# Exploring a nanobody's interface with phosphoribosyl-ATP pyrophosphatase

The target is phosphoribosyl-ATP pyrophosphatase from Bacillota: MDDTLKKLYQVVISRKEQPQEGSYTCYLFEKGLDKILKKVGEECAETIIAAKNGVQADTVGEISDLIYHLTVMMVQQGIPLEAVMEELEHRSQKIGNLKQFHVSDHNT

The starting nanobody, numbered sequentially along its chain: QVQLQESGGGLVQAGGSLRLSCAVSGIRVSKALMYWYRQAPGKQRELVAIIKDEDEREYADSAKGRFTISRDNTKNTVYLQMDNLKPEDTAVYYCNAPHRLFDYWGQGTQVTVSS

The predicted pose of the binder on its target:
């Protein structure tokens, strides 16, 4: 699973560094940041619509399209995938360190 | 699964008209770049028309003024209306969608223009 996001990011990087005629990813980079951001917003709205319609396969498709366009945005902005993953990992470690749920001597 | 299937080709007299259809599944044509290409015998495949995700249209010089690309979002279908056909338009016509990381092609439909 983690490898899939890394592979996606690597492919998107390669499309920016070595443009290919007819590539949709290259088209997005040619159009620039405003186009990429518009696509992110559209896919977010489509994800909401798909979720409310209740067909899980459609929702999976829209989530996948949103993740793809977010990945294009990260590459366009120079945001490393590792920076996002490190932030999520940091938050997850704080969740796992909730030892404060132990019963204290004063409350028993 | 993404699939593109062309139809509407055939034999037509010079000066005549044809409408090609590309039925699409697995991609919403309203949100995609959609292309028509053609390949004549012994020649390289060449671009004919583009319809972009915001309805901008572009045409090769050989097609301008005679061909019209369009789409029907309800049927998820892209069309190429070809008017005033000439023998030089004889080719296999391909529908193409560069979608995300992948490049999808139909199998093509033969158009033959007799003089």
């Amino acid at each position: 699973m983690d490898d899939t996001l890394k592979k996606l990011y690597q492919v998107v990087i390669s499309r920016k560094e070595q443009p290919q005629e007819g590539s949709y990813t290259c088209y997005l980079f040619e159009k620039g940041l405003d186009k990429i951001l518009k696509k992110v917003g559209e896919e977010c709205a489509e994800t909401i619509i798909a979720a409310k319609n209740g067909v899980q396969a459609d929702t999976v498709g829209e989530i996948s399209d949103l993740i793809y366009h977010l990945t294009v945005m990260m590459v366009q902005q120079g945001i490393p995938l590792e920076a996002v993953m490190e932030e999520l990992e940091h938050r997850s470690q704080k969740i796992g360190n909730l030892k404060q749920f132990h019963v204290s001597d004063h409350n028993t | 699964q993404v699939q593109l299937q062309e139809s509407g080709g055939g034999l037509v007299q010079a000066g005549g008209s044809l409408r090609l259809s590309c039925a699409v599944s697995g991609i919403r044509v309203s949100k995609a770049l959609m292309y028509w290409y053609r390949q004549a015998p012994g020649k390289q495949r060449e671009l004919v028309a583009i319809i972009k995700d915001e309805d901008e249209r572009e045409y090769a010089d050989s097609a301008k003024g005679r061909f019209t690309i369009s789409r029907d979002n309800t049927k998820n279908t892209v069309y190429l209306q070809m008017d005033n056909l000439k023998p030089e338009d004889t080719a296999v016509y391909y529908c193409n969608a560069p979608h995300r990381l992948f490049d999808y092609w139909g199998q093509g439909t033969q158009v033959t223009v007799s003089s």

All structures and binding effects described here are predicted by computation, and none has been measured.

## CDR3 and the surface around target G22

What does P98A, in the nanobody's CDR3 loop, do to the starting design?

Prediction: This substitution is predicted to stabilize the complex greatly. P98 rests against target G22 and S23, whereas A98 only grazes G22 and Y24. Elsewhere, binder K31 gains a salt bridge with target D65. Removing proline's rigid ring may let the loops settle into a better position. The mutant becomes the baseline, the design against which new substitutions are made and compared.

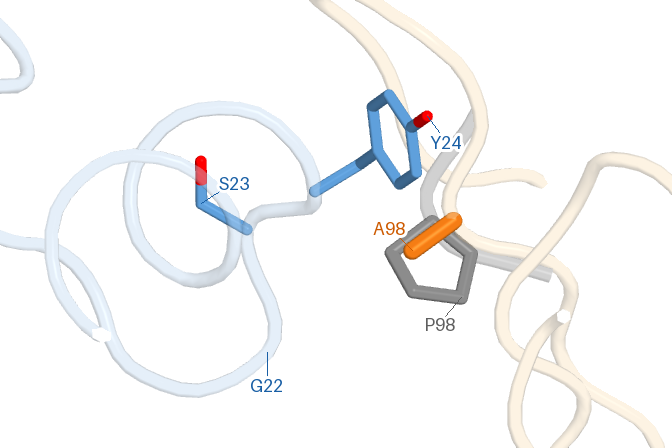
P98A beside target G22, S23 and Y24, with the old side chain in gray, the new one in orange and target residues in blue. Only one of the repeated predictions is pictured each time, with dashes for its possible hydrogen bonds; the description keeps to bonds found in a majority of the models.

How does Y35L, in CDR1, compare with the baseline?

Prediction: Stability is expected to stay about the same. Tyrosine and leucine both make only glancing contact with target G22, so the aromatic ring seems to contribute little here. The baseline keeps Y35.

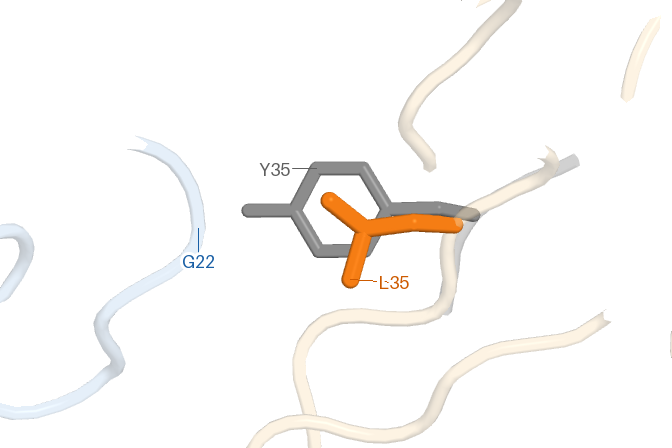
Y35L beside target G22.

What happens when D55G in CDR2 is paired with R100Q in CDR3?

Prediction: The pair is expected to help. Binder position 55 has no lasting contact with the target before or after. Q100 preserves the arginine's backbone hydrogen bond with target T25 and its packing against Y68, while a hydrogen bond to target D65 replaces a salt bridge and packing there. A neutral polar side chain thus appears sufficient, although the gain cannot be assigned to either substitution alone. Both join the baseline.

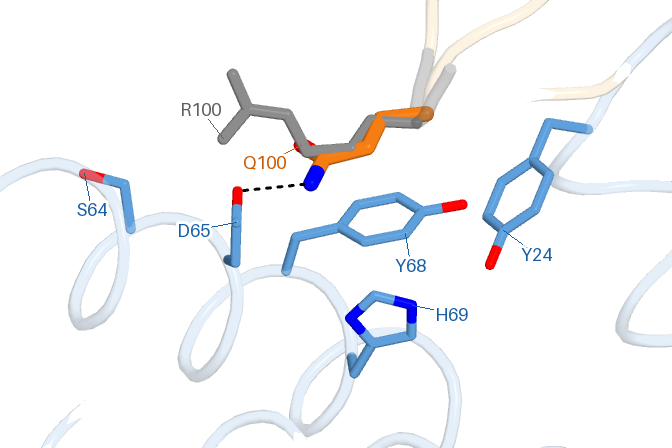
R100Q among target Y24, S64, D65, Y68 and H69.

## CDR1 and the target's acidic patch

Does R28K, which exchanges one positive CDR1 side chain for another, make a difference?

Prediction: The substitution is predicted to be roughly neutral. R28 forms salt bridges with target E46 and E62, while the shorter lysine merely brushes E62. Those bridges may be worth little, as often happens when water competes for charged groups. R28 stays in the baseline.

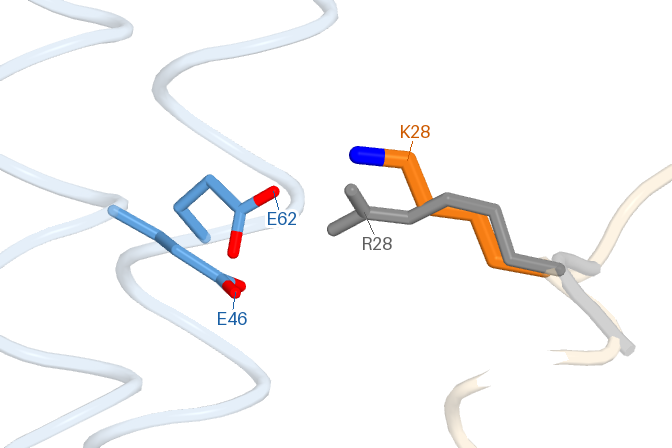
R28K with target E46 and E62.

What about S30Y, a larger side chain in the same loop?

Prediction: It is expected to neither help nor hurt appreciably. S30 has no steady partner on the target, and the tyrosine makes light contact with target E46. Meanwhile, binder R28 loses its salt bridges with E46 and E62, which again suggests that they are dispensable. The baseline is unchanged.

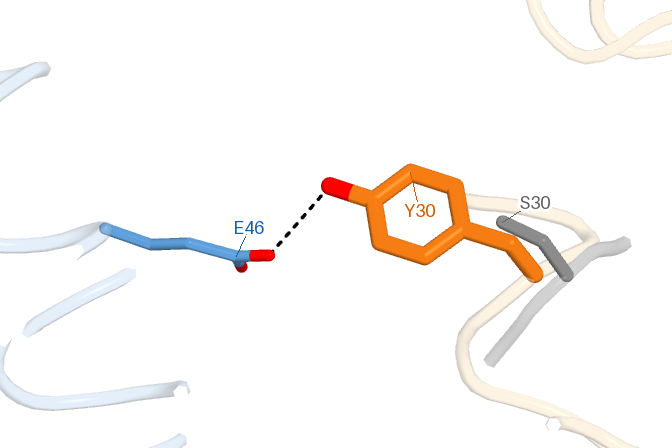
S30Y near target E46.

## The loops around target Y24 and Y27

How does the complex respond to L33N in CDR1 together with D53H in CDR2?

Prediction: This mutant is predicted to destabilize the complex. L33 lies against target Y24 and Y27, which the polar asparagine hardly reaches. H53 does contact those rings, but it loses the aspartate's hydrogen bond to Y27 and trades the salt bridge with target K35 for a hydrogen bond. Binder E54 picks up contacts with Y27 while losing its salt bridge to target K38. Poorer hydrophobic packing, weaker charge pairing or both could be responsible, and neither substitution is kept.

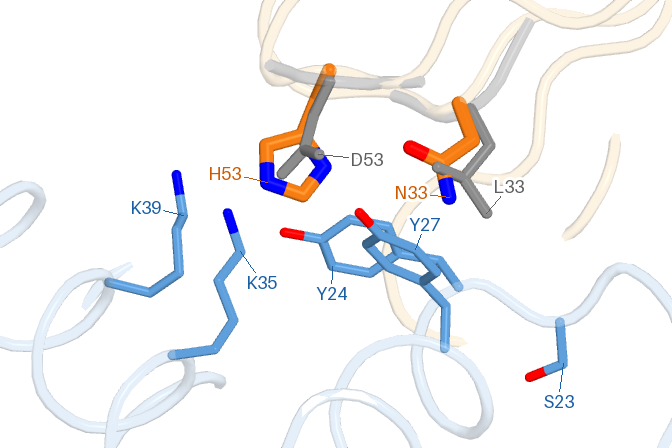
D53H and L33N with target S23, Y24, Y27, K35 and K39.

What if CDR3 takes back its proline through A98P and also receives Q100T?

Prediction: The combination is expected to hurt badly. P98 skims target G22 and Y24 just as the alanine does. T100 retains the contacts with target T25 and Y68, but this shorter side chain makes no hydrogen bond to D65. The salt bridges from binder K31 to target D65 and from binder R28 to target E62 also disappear. The K31 bridge arrived with P98A, so its loss hints that proline affects how CDR1 sits, though Q100T may share the blame. The baseline stands.

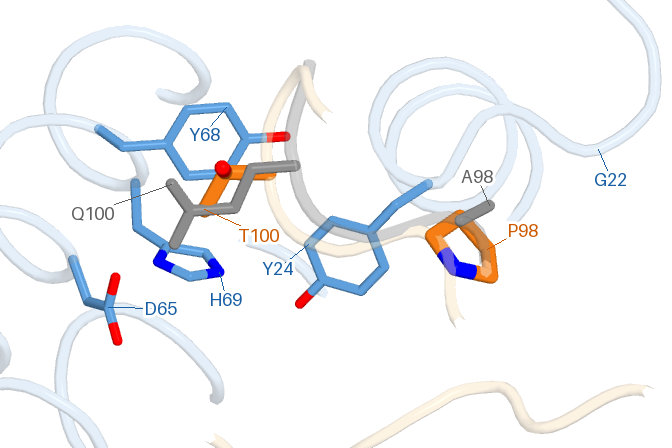
Q100T and A98P with target G22, Y24, D65, Y68 and H69.

What comes of changing every CDR at once, with R28H, Y35N, D53K and H99D?

Prediction: Together they are predicted to destabilize the complex severely. The mutant cannot be placed reliably on the target, so its contacts are unknown. In the baseline, R28 pairs with target E46 and E62, Y35 hydrogen bonds to the backbone of target G22, H99 grazes target Y24, and D53 engages target Y27 and K35. Putting a lysine beside that positive K35 is a plausible problem, but this mutant does not isolate it. The whole set is dropped.

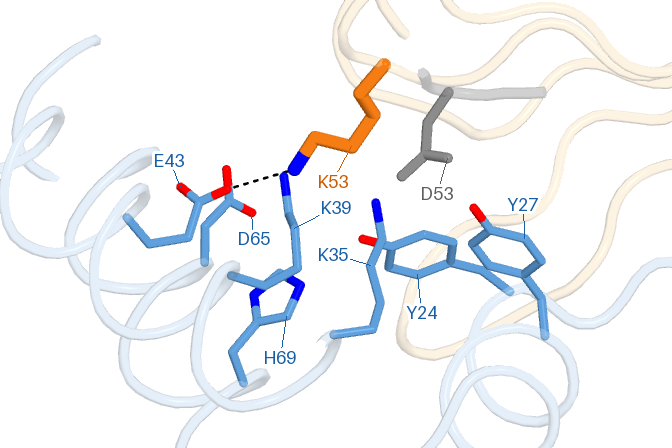
D53K with target Y24, Y27, K35, K39, E43, D65 and H69.

What does L33F, an aromatic substitution in CDR1, do on its own?

Prediction: It is expected to hurt a great deal. Like leucine, phenylalanine sits against target Y24 and Y27. However, binder D53 loses its hold on target Y27 and K35 and pairs with K39 instead, while binder L101 gains packing with target V12 and T25. The larger ring may shift the nanobody enough to disrupt CDR2. L33 remains.

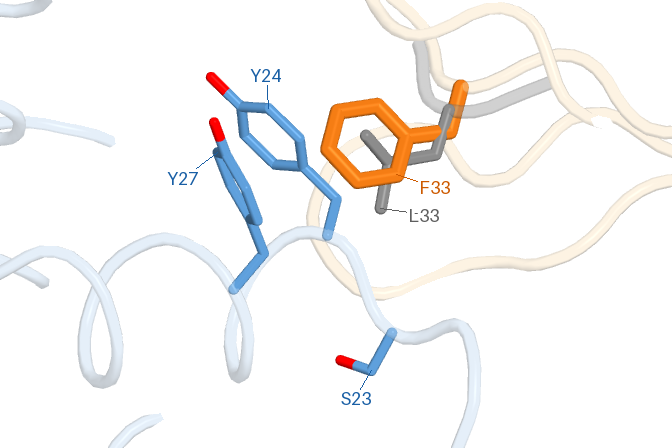
L33F beside target S23, Y24 and Y27.

## Target D65, E46 and the neighboring loops

How does a mutant carrying K52P in CDR2 and A98P, H99R and Q100T in CDR3 fare?

Prediction: A large destabilization is predicted. Binder position 52 stays in faint contact with target Y27, P98 presses more closely on target Y24, and R99 trades the histidine's light touch on Y24 for a salt bridge with target D65. Yet D65 loses its bonds to binder K31 and position 100, and binder L101 loses its backbone hydrogen bond with target R15. Binder D53 gains a salt bridge to target K39, but stops packing against Y27 and approaches the negative target E42. The new contacts apparently cannot offset the disruption, and nothing is carried forward.

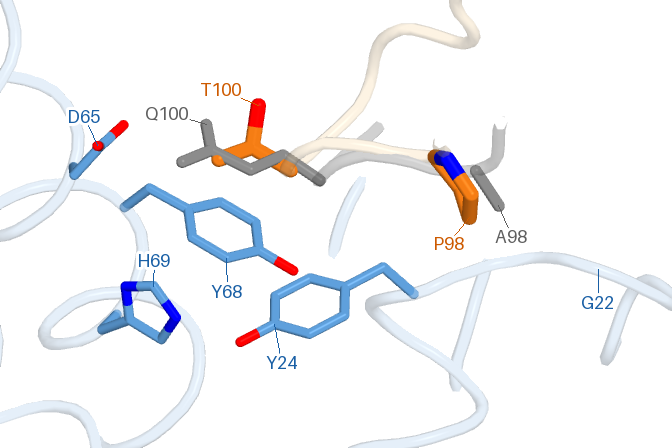
Q100T and A98P alongside target G22, Y24, D65, Y68 and H69.

What happens when R28K and S30Y in CDR1 are combined with H99F and F102N in CDR3?

Prediction: This set is predicted to stabilize the complex. K28 gives up the arginine's salt bridges and only skims target E62, while Y30 makes a hydrogen bond to target E46 that serine lacked. F99 lightly touches target D65 as well as Y24, and binder position 102 has no steady contact in either form. R28K and S30Y are each about neutral alone, so the benefit could come from their pairing or from the CDR3 changes. All four enter the baseline.

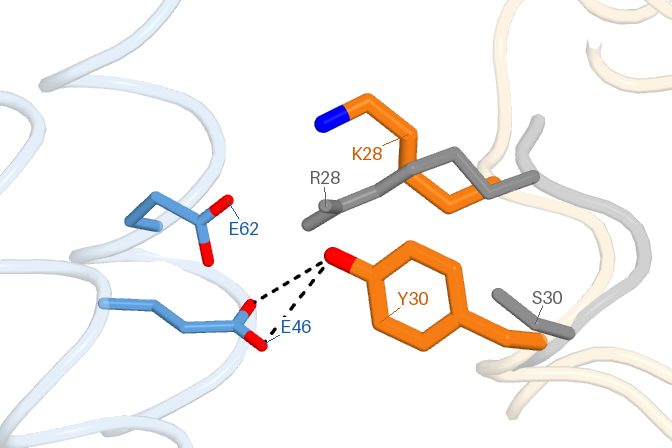
R28K and S30Y with target E46 and E62.

What is the effect of redistributing charge across the loops with K31D, L33E, D53T and A98K?

Prediction: These substitutions are expected to hurt severely. No trustworthy arrangement of the complex emerges, so only the old contacts offer clues. Binder K31 forms salt bridges with target E43, E46, E62 and D65, a cluster likely to repel aspartate. L33E puts a charge where leucine meets target Y24 and Y27, D53T removes a charged partner of target K35, and A98K adds bulk near target G22. Any of these could matter, and none is adopted.

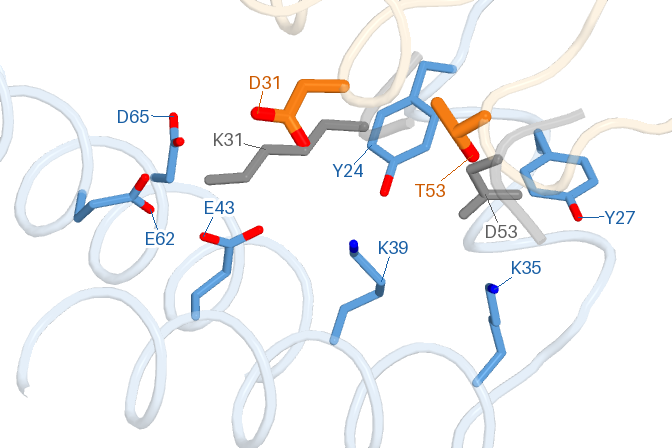
K31D and D53T with target Y24, Y27, K35, K39, E43, E62 and D65.

## CDR2 and the target's lysines

Where does D53P in CDR2, combined with Q100T in CDR3, leave the design?

Prediction: The pair is predicted to destabilize the complex. P53 still leans on target Y27 but cannot reproduce the aspartate's hydrogen bond to it or the salt bridge to target K35. T100 again lacks the bond to target D65. Binder E54 leaves target K38 for target Y27 and K31, and binder Y35 gains a hydrogen bond to the backbone of target G22. These replacements seem not to make up for the lost polar contacts, so the baseline holds.

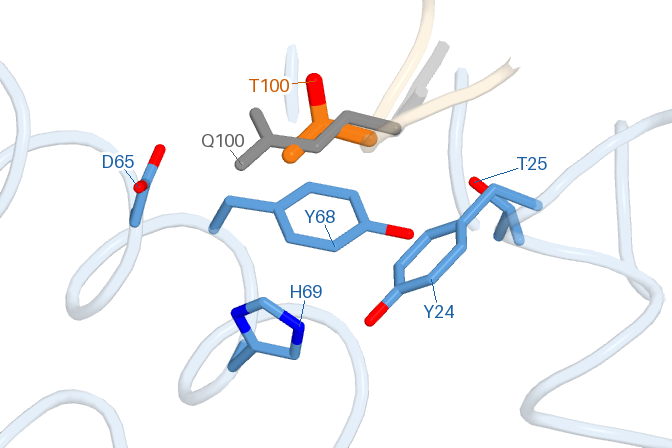
Q100T among target Y24, T25, D65, Y68 and H69.

What do D53G and E56Q, both in CDR2, do together?

Prediction: They are expected to hurt. D53 engages target Y27 and K35, and E56 forms a salt bridge with target K31, but neither replacement keeps a steady contact. Binder K52 settles against Y27, while binder E54 comes close to the like-charged target E42. The result fits a preference for acidic side chains opposite the target's lysines, without separating the two positions. Both acids stay.

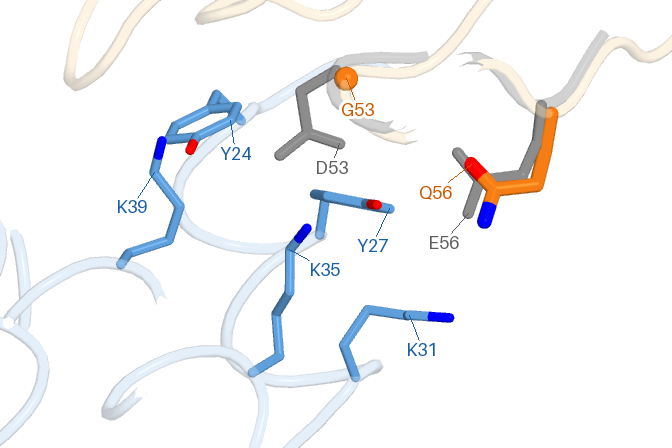
D53G and E56Q with target Y24, Y27, K31, K35 and K39.

## The hydrophobic contacts and their surroundings

How does CDR3 fare with the aromatic pair Q100Y and L101F?

Prediction: The mutant is predicted to destabilize the complex strongly. Y100 keeps the glutamine's links to target T25, D65 and Y68 and adds others, including packing against Y24. F101 retains the leucine's contacts with target L8, V11, R15 and Y68 and extends to V12 and T25. Binder E54 moves near target E42, which may be repulsive, but otherwise the contacts do not explain so large a loss. Q100 and L101 are retained.

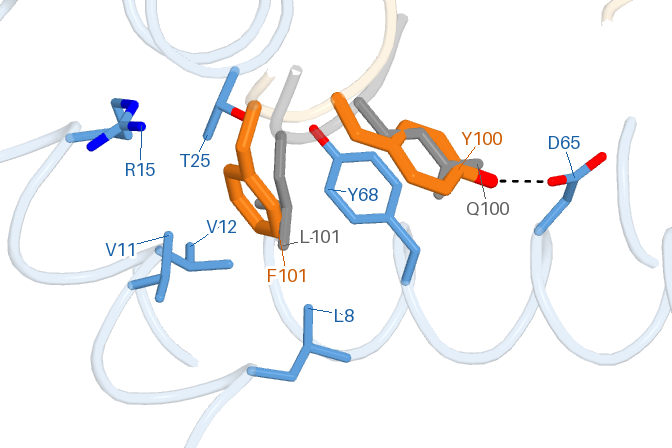
L101F and Q100Y with target L8, V11, V12, R15, T25, D65 and Y68.

What does L33P do in CDR1?

Prediction: Proline here is expected to hurt greatly. It meets target Y24 and Y27 as leucine does, so its partners alone give no explanation. Its ring may distort the backbone or fill the space less well. The baseline keeps L33.

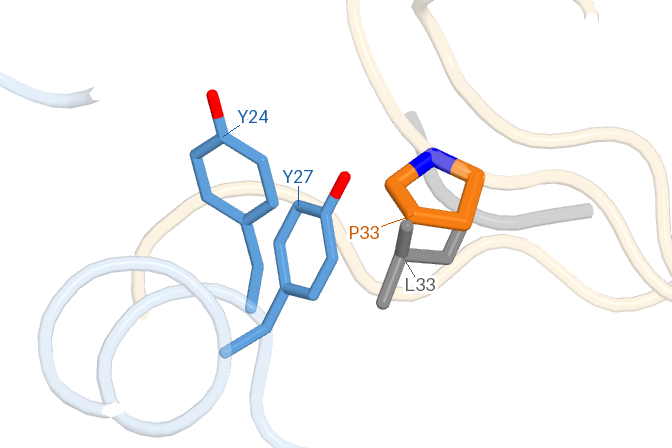
L33P beside target Y24 and Y27.

Does D103S, which removes a negative charge from CDR3, change anything?

Prediction: Essentially no change in stability is predicted. Neither aspartate nor serine makes lasting contact with the target, which is consistent with a position outside the interface. The substitution is not carried forward.

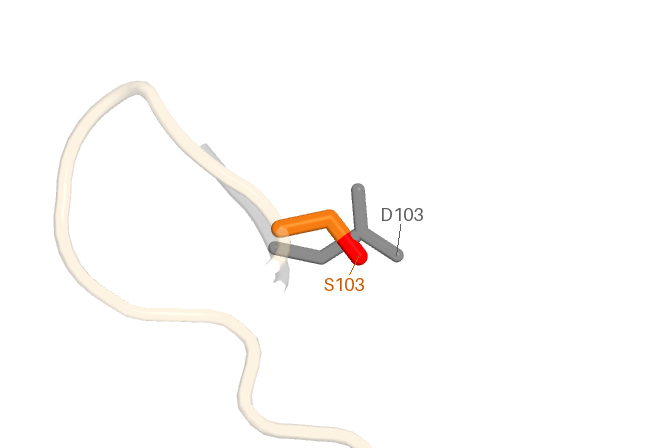
D103S, with no target residue close enough to be drawn.

## The whole interface

The best design overall carries R28K, S30Y, D55G, P98A, H99F, R100Q and F102N. It is predicted to form a far more stable complex than the starting nanobody, and its interface is modelled with confidence.

Its sequence: QVQLQESGGGLVQAGGSLRLSCAVSGIKVYKALMYWYRQAPGKQRELVAIIKDEGEREYADSAKGRFTISRDNTKNTVYLQMDNLKPEDTAVYYCNAAFQLNDYWGQGTQVTVSS

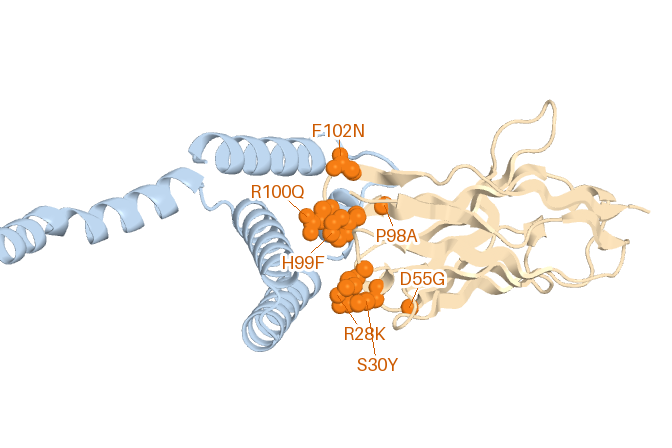
The whole final complex, with the target in pale blue, the binder in pale orange and side chains that differ from the start as orange spheres.

The predictions favor a binder that matches the target's charged patches. Lysine at binder position 31 faces target E43, E46, E62 and D65, with binder Y30 hydrogen bonding alongside. Acidic side chains at binder positions 53, 54 and 56 face target K31, K35 and K38, and D53 also bonds to target Y27. Every mutant that replaces D53 is expected to hurt, though each carries other substitutions too.

For packing, the predictions favor leucine at position 33 against target Y24 and Y27, and leucine at 101 against target L8, V11 and Y68. Glutamine at 100 reaches target D65, and alanine in place of proline at 98 gives the only gain traceable to a single substitution. Positions 28, 35 and 103 tolerate the single changes tried.

The predictions argue against proline at 33 or 98 and phenylalanine at 33. On the less direct evidence of combined substitutions, they also favor avoiding threonine at 100, an aromatic pair at 100 and 101, and reversed charges at binder positions 31 and 53.